User: How can a small helical binder grip a surface where exposed nonpolar side chains lie among polar groups that are costly to strip of water? The target is a CoA-binding domain-containing protein from the Parcubacteria group, possibly just one domain of it.

Target: MEELESKNFIDKNFIYAVVGATNNQEKYGYKVLMDLKNKGFNVVPVNPKYQEVAGLTCYPALISLEERPDVVVLVLGEENAKKIVQNCIDSTLNKIWFQPGSEYDEAVALAQSAGFNIVTGKCIMEETKDINEISQPAFSG

Starting minibinder: MEEKIQEVIRRARERNPEFTPEETENVARHDLRQHLELGASIETTLRFAKMHLRRYRRRVAAAQ

Folding the sequences together gives this model.
């Protein structure tokens, strides 16, 4: 089994499905979604509990998305993590980023056994910290 | 879970009568089930029924 470098998951043209995104600003699902959105990444929230998250249309499942995501970012509990990985297998969505705290052994093993490209042990917010949506030029006069 | 799937089938048929019972059952058991397994309400799930039914029809047409 081989892990790809996290750099291969970072591209401004990629669509990121943030599974577990939420409107609760104290939760990582909100923080990850907002961080990537503010950096100019193409993000879509996935959570069956919401119709909108942070002003974006929110979808109840990966199969309800209008466009295929390039990267599936997991910010969820153990039971749902395995279900989402199985959904990825069924839809051939083979780039999965497990956020810290969502790296459940069975879900990770399932993705690895399917030959998927995964990231574990790294926070996507930290791996993209040098990227900004807009840099304002300094006006000196 | 089977009770929720049967309710989804019944209501999706009511909302989308242009699709056959076979099409609706297939979509409910293979596509809409994923919504329910992740905790979506029946109403939320039904909002996506037509989209999945149209996708199903396109897949069947392309296979012929």

Reply: It has to cover the nonpolar atoms while leaving the polar ones with partners. Here the binder's second and third helices face a stretch of the target from Tyr59 to Leu65, flanked by Pro48, Gln51, Lys83, Ile84 and Asn87. All structures and binding effects here are predictions, with no binder made or tested. Each round is compared with the baseline, the best design so far.

User: What does His35Leu/Glu37Asn do in the binder's second helix?

Reply: It is predicted to be strongly advantageous and becomes the baseline. Leu35 covers the target's Pro60, Ala61 and Ile63 as histidine did, plausibly suiting that nonpolar patch better. Asn37 keeps a backbone hydrogen bond to the target's Lys83, and binder His52 gains a hydrogen bond to the target's Ser64. Neither mutation can be credited alone.

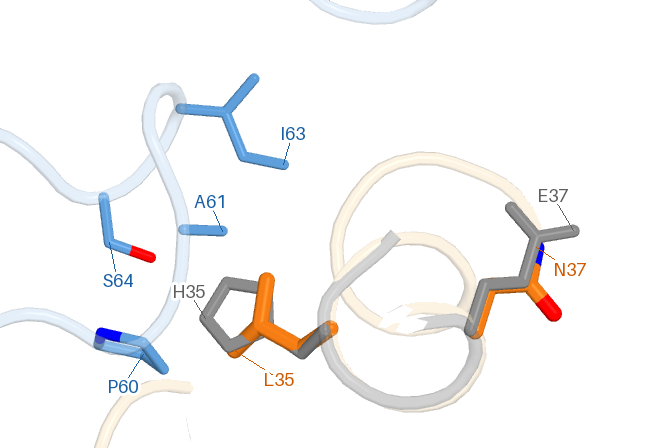
His35Leu/Glu37Asn near target Pro60, Ala61, Ile63 and Ser64, with old side chains gray, new ones orange and target residues blue. In every panel, a dashed line is a polar contact in that particular model; the text counts only contacts that most of the models share.

User: And Leu38Pro/Arg47Lys, one in each contacting helix?

Reply: The pair is predicted to be severely damaging, leaving no reliable bound structure. Leu38 rested against the target's Ala61, Lys83 and Ile84, and Arg47 against its Gln51. Proline may distort the helix, though the shorter lysine could also contribute.

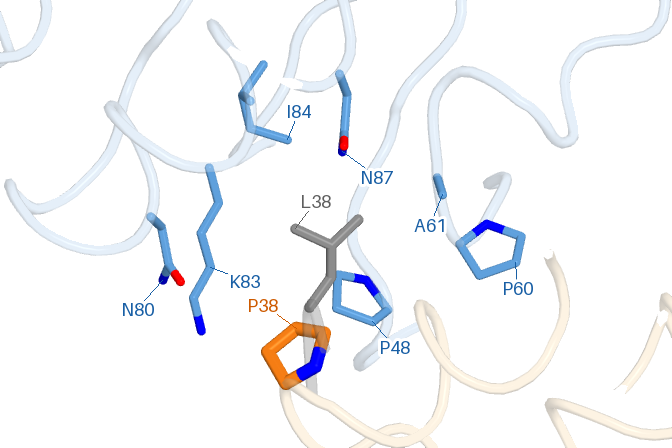
Leu38Pro with target Ala61, Lys83 and Ile84.

User: What about Leu35Lys/Asn37Ile/Leu38Arg/Phe48Arg?

Reply: Heavy damage is predicted, and the binder's placement becomes uncertain. Both leucines and Phe48, which lay over the target's Tyr59, Pro60 and Ser64, become positively charged. Burying charge against largely nonpolar surface is a likely cost.

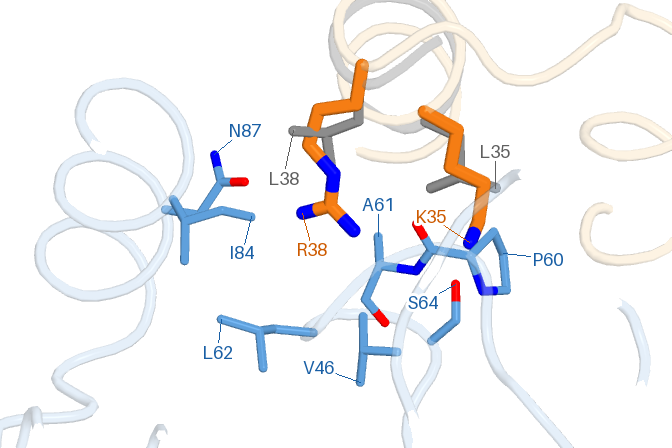
Leu38Arg and Leu35Lys laid onto the earlier pose, near target Pro60, Ala61 and Ile84.

User: How does Gln34Arg fare alone, in the second helix?

Reply: It is predicted to be very damaging. Gln34 lay against the target's Ile63, and with arginine no dependable complex emerges. The longer, positive side chain may fit poorly there.

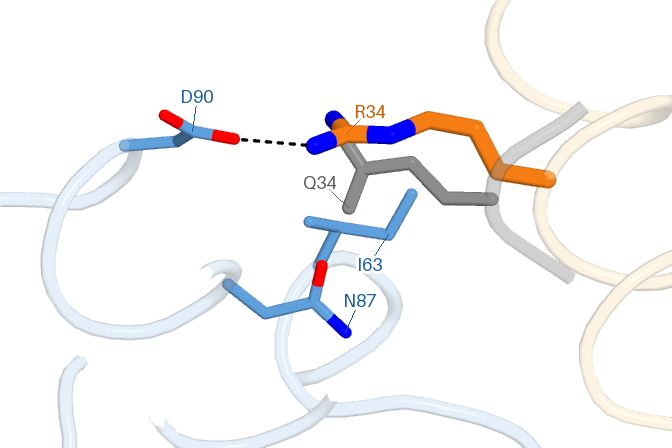
Gln34Arg with target Ile63, Asn87 and Asp90.

User: What happens with Asp31Ser/Leu38Met/Phe48Tyr/Met51Gln?

Reply: This set is predicted to be badly damaging, with no settled binding position. Binder Asp31 only grazed the target's Ile63, while Met51 leaned on its Ser64. Added polarity at 48 and 51 might weaken the packing, but the responsible mutation is unclear.

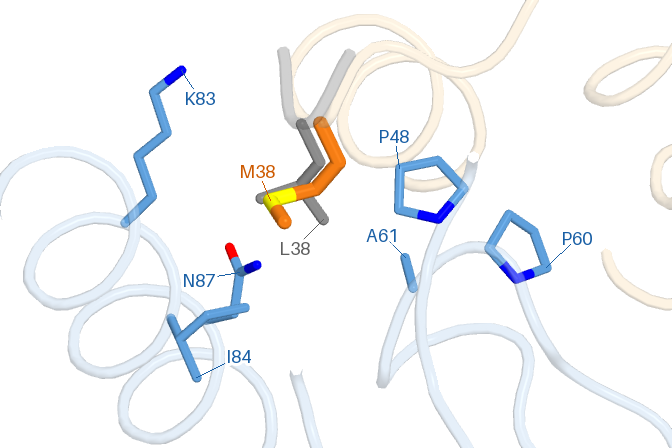
Leu38Met with target Ala61, Lys83 and Ile84.

User: And Gln34Asn/Leu38Met/Phe48Trp/Arg55Gln?

Reply: Together they are predicted to be highly damaging, and the docking is unresolved. Arg55, in the third helix, hydrogen-bonded to the backbone of the target's Ile63 and Leu65, which glutamine may not reach. With the other positions changing too, no single substitution can be judged.

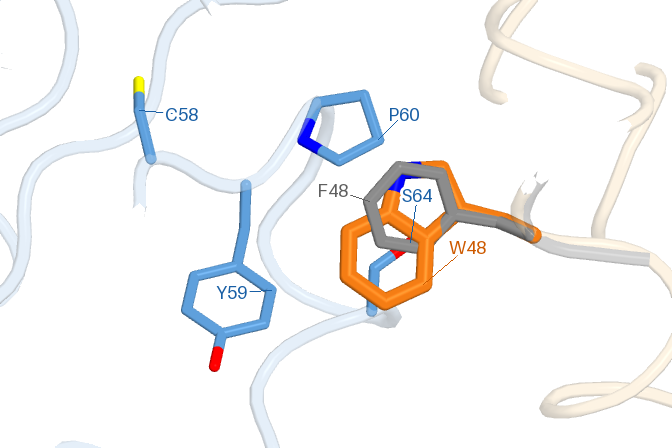
Phe48Trp laid onto the earlier pose, near target Tyr59, Pro60 and Ser64.

User: What comes of Asn37Ala/Leu38Phe/Phe48Tyr/His52Gln?

Reply: The predicted effect is strongly damaging. Ala37 keeps the backbone bond and Tyr48 keeps phenylalanine's partners, while Phe38 reaches toward the target's Val19, Pro48 and Asn80. Gln52 trades the hydrogen bond with the target's Ser64 for one with its Ile63 backbone, and Arg47 leaves the target's Gln51. Those losses may outweigh the wider reach.

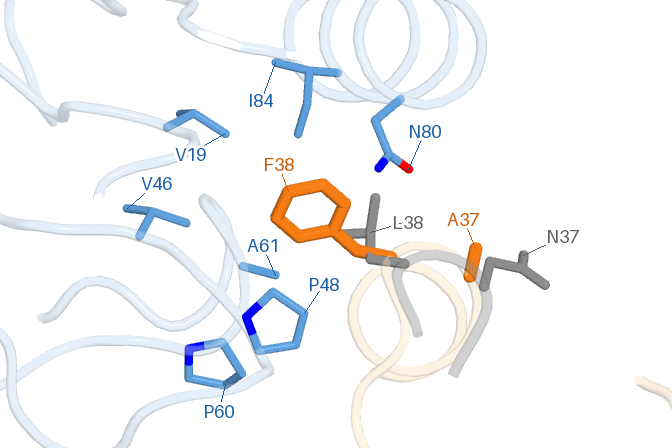
Leu38Phe and Asn37Ala near target Val19, Pro48, Ala61, Asn80 and Ile84.

User: What about Thr44Leu/Arg47Phe/Phe48Ile/Met51His, all in the third helix?

Reply: They are predicted to be seriously damaging, yielding no trustworthy complex. The original residues covered the target's Pro60, Gln51, Tyr59 and Ser64. Losing both the arginine and the aromatic ring at 48 probably spoils the fit of this face.

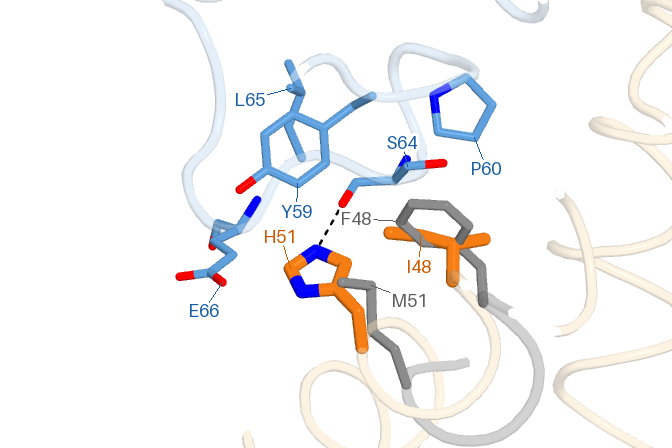
Met51His and Phe48Ile near target Tyr59, Pro60 and Ser64.

User: And Phe48Ala/Arg55Val in that same helix?

Reply: Major damage is predicted, with the binder no longer clearly placed. Alanine cannot cover the target's Tyr59 and Pro60 as a ring does, and valine's side chain cannot donate hydrogen bonds to the target backbone. Either loss could matter.

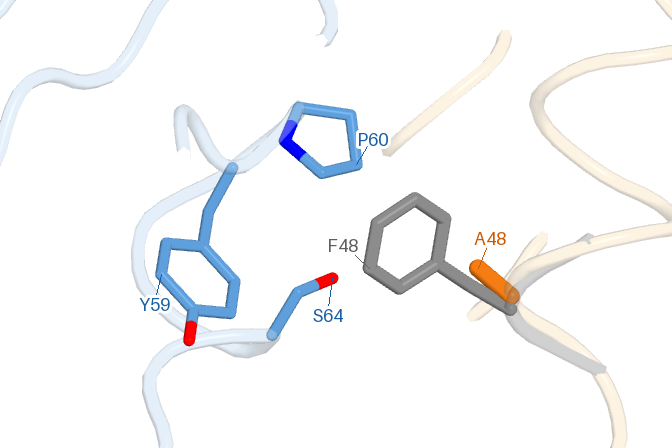
Phe48Ala laid onto the earlier pose, near target Tyr59, Pro60 and Ser64.

User: What does Gln34Glu do?

Reply: It is predicted to be tolerated, essentially neutral, so the baseline keeps glutamine. Glu34 stays against the target's Ile63 and hydrogen-bonds to its Asn87, as Gln34 does in some models. Keeping glutamine's size and shape may be why it fits where arginine does not.

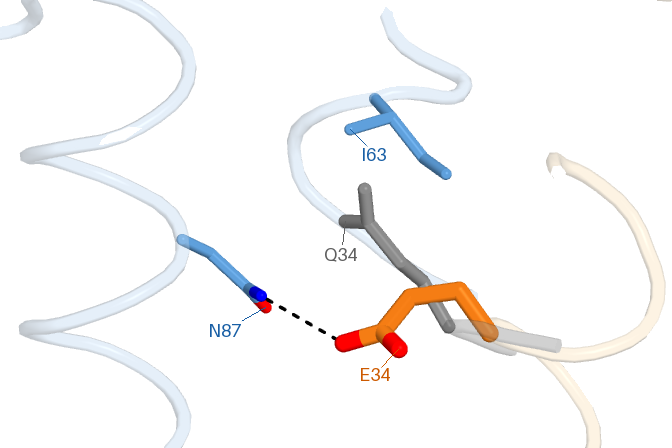
Gln34Glu with target Ile63 and Asn87.

User: How about Phe48Trp by itself?

Reply: This mutation is predicted to be advantageous and joins the baseline. Trp48 lies on the target's Tyr59 and Pro60, giving up phenylalanine's contact with Ser64. Its broader ring may cover those two cyclic side chains better. The earlier set containing it therefore probably suffered from its other mutations or their combination.

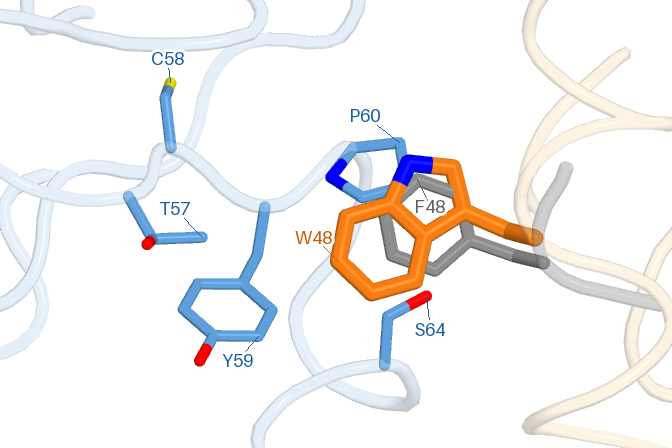
Phe48Trp with target Tyr59, Pro60 and Ser64.

User: And its neighbor, with Arg47Leu?

Reply: That change alone is predicted to be severely damaging, and no credible bound arrangement remains. Arg47 lay along the target's Gln51 and hydrogen-bonded to it in the starting design. Leucine lacks the reach and polar tip that seem to suit this exposed amide.

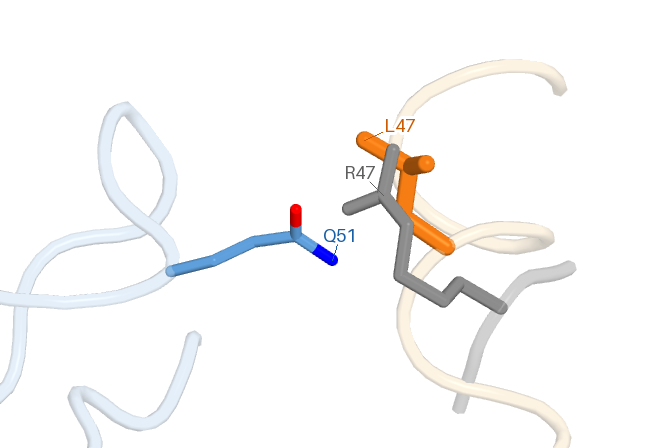
Arg47Leu with target Gln51.

User: What about Ala40Gly/Arg47Ala?

Reply: The prediction is again very damaging, without a well-defined complex. Ala40, in the loop between the contacting helices, only brushed the target's Pro48. Removing Arg47 from the target's Gln51 is the likelier cause, though glycine could also loosen the loop.

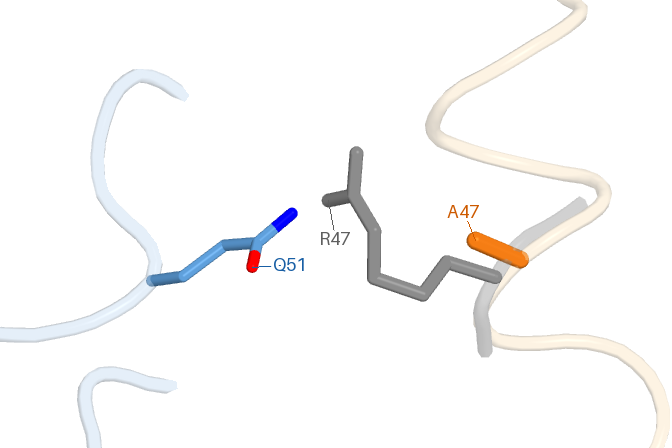
Arg47Ala with target Gln51.

User: And Gln34Lys/Leu38Trp/Ala40Pro/Arg47Tyr?

Reply: These are predicted to be deeply damaging, leaving the binding mode uncertain. Lysine puts a positive charge where Gln34 met the target's Ile63 and Asn87, and Arg47 is lost, both echoing single mutations that fared poorly. Tryptophan may also crowd the target's Ala61 and Ile84.

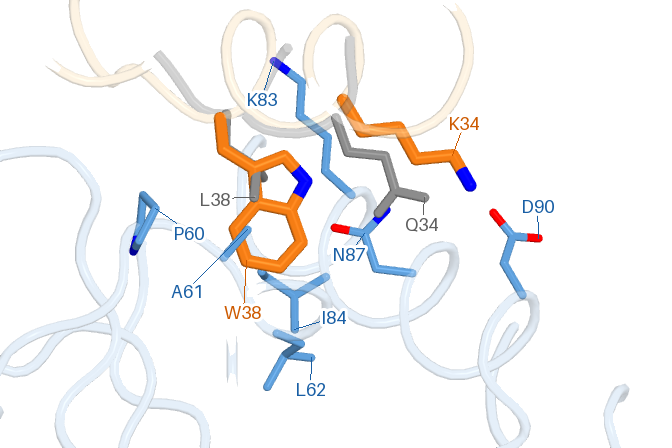
Leu38Trp and Gln34Lys laid onto the earlier pose, near target Ala61, Ile84 and Asn87.

User: What does Thr20Ser/Asn26His/His30Ser/Leu38Val do?

Reply: It is predicted to be advantageous, and all four mutations enter the baseline. Binder positions 20, in a loop, and 26 and 30, in the second helix, make no lasting target contact before or after. Val38 replaces leucine's close packing with light contact around the target's Pro48, Pro60, Ala61, Ile84 and Asn87. The contacts do not explain the gain.

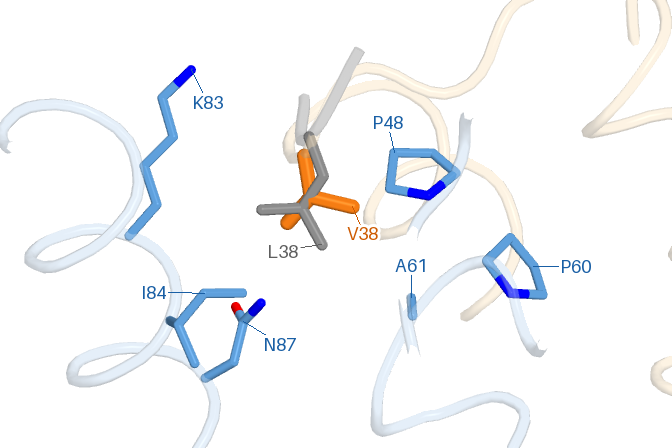
Leu38Val with target Pro48, Pro60, Ala61, Ile84 and Asn87.

User: How does Leu35Met/Asn37Gln/Thr44Lys/Arg47Ser fare?

Reply: A large damaging effect is predicted. Met35 keeps the target's Pro60 but loses its Ala61, and Ser47 no longer reaches its Gln51. Gln37 preserves the backbone bond, and Lys44 adds a hydrogen bond to the target's Tyr50 backbone, apparently too little to compensate.

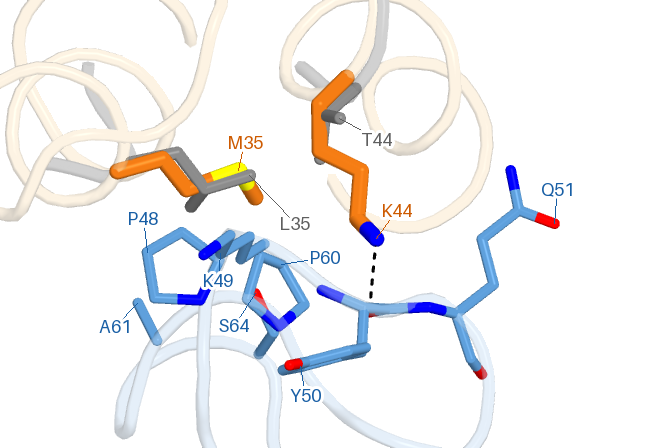
Leu35Met and Thr44Lys near target Tyr50, Pro60 and Ala61.

User: And Asn16Phe/Ser30Gln/Trp48Phe/Met51Arg?

Reply: This combination is predicted to be strongly damaging. Binder positions 16, in a loop, and 30 stay clear of the target. Phe48 regains the target's Ser64 and Thr44 settles against its Pro60, while Arg51 swaps methionine's contact with Ser64 for a salt bridge to the target's Glu66. Reversing the tryptophan probably costs something, and an exposed salt bridge may repay little, but the contacts do not fully explain the drop.

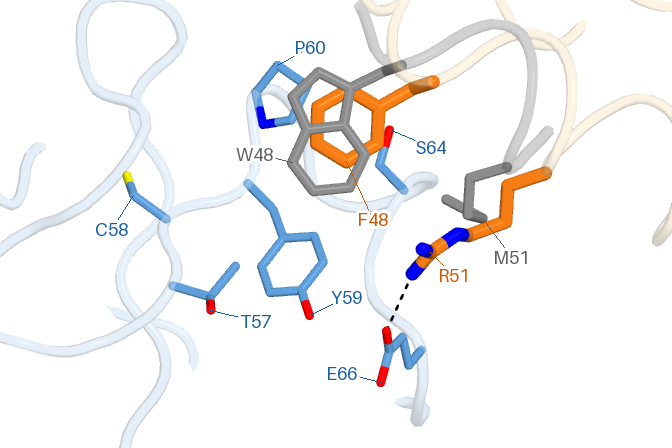
Trp48Phe and Met51Arg near target Tyr59, Pro60, Ser64 and Glu66.

User: Which design is best overall, and what does this target want?

Reply: The best carries Thr20Ser/Asn26His/His30Ser/His35Leu/Glu37Asn/Leu38Val/Phe48Trp. It is predicted to be far better than the start, with a confidently modelled interface.

Final minibinder: MEEKIQEVIRRARERNPEFSPEETEHVARSDLRQLLNVGASIETTLRWAKMHLRRYRRRVAAAQ

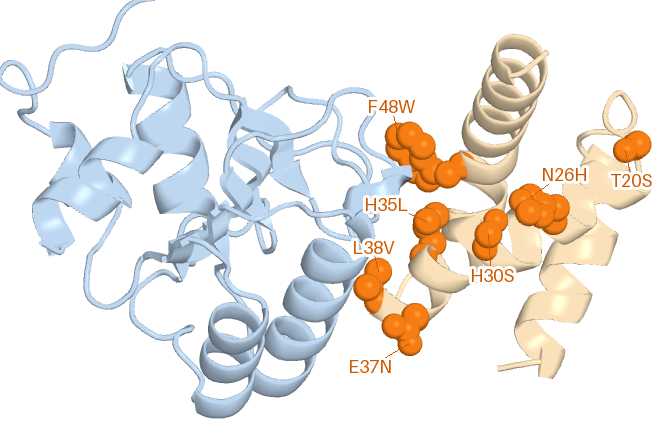
The final complex, with the target pale blue, the binder pale orange and side chains that differ from the start as orange spheres.

The predictions favor nonpolar cover for the target's Tyr59, Pro60 and Ala61, with tryptophan at binder position 48 and leucine at 35. They favor arginine at 47 beside the target's Gln51, and glutamine or glutamate at 34 against its Ile63, which Asp31 also touches. The best design keeps Met51 and His52 against the target's Ser64, and Arg55 bonded to the backbone of its Ile63 and Leu65, though these were never changed alone. Position 37 bonds through its backbone, and leucine or valine fits at 38.

The clearest things to avoid are arginine at 34 and leucine in place of Arg47, and every other replacement of Arg47 also comes in a poorly rated design. Evidence from combined mutations argues more tentatively against positive charge at 35, non-aromatic residues at 48, and proline or larger side chains at 38. An extra hydrogen bond or salt bridge does not by itself ensure better predicted binding.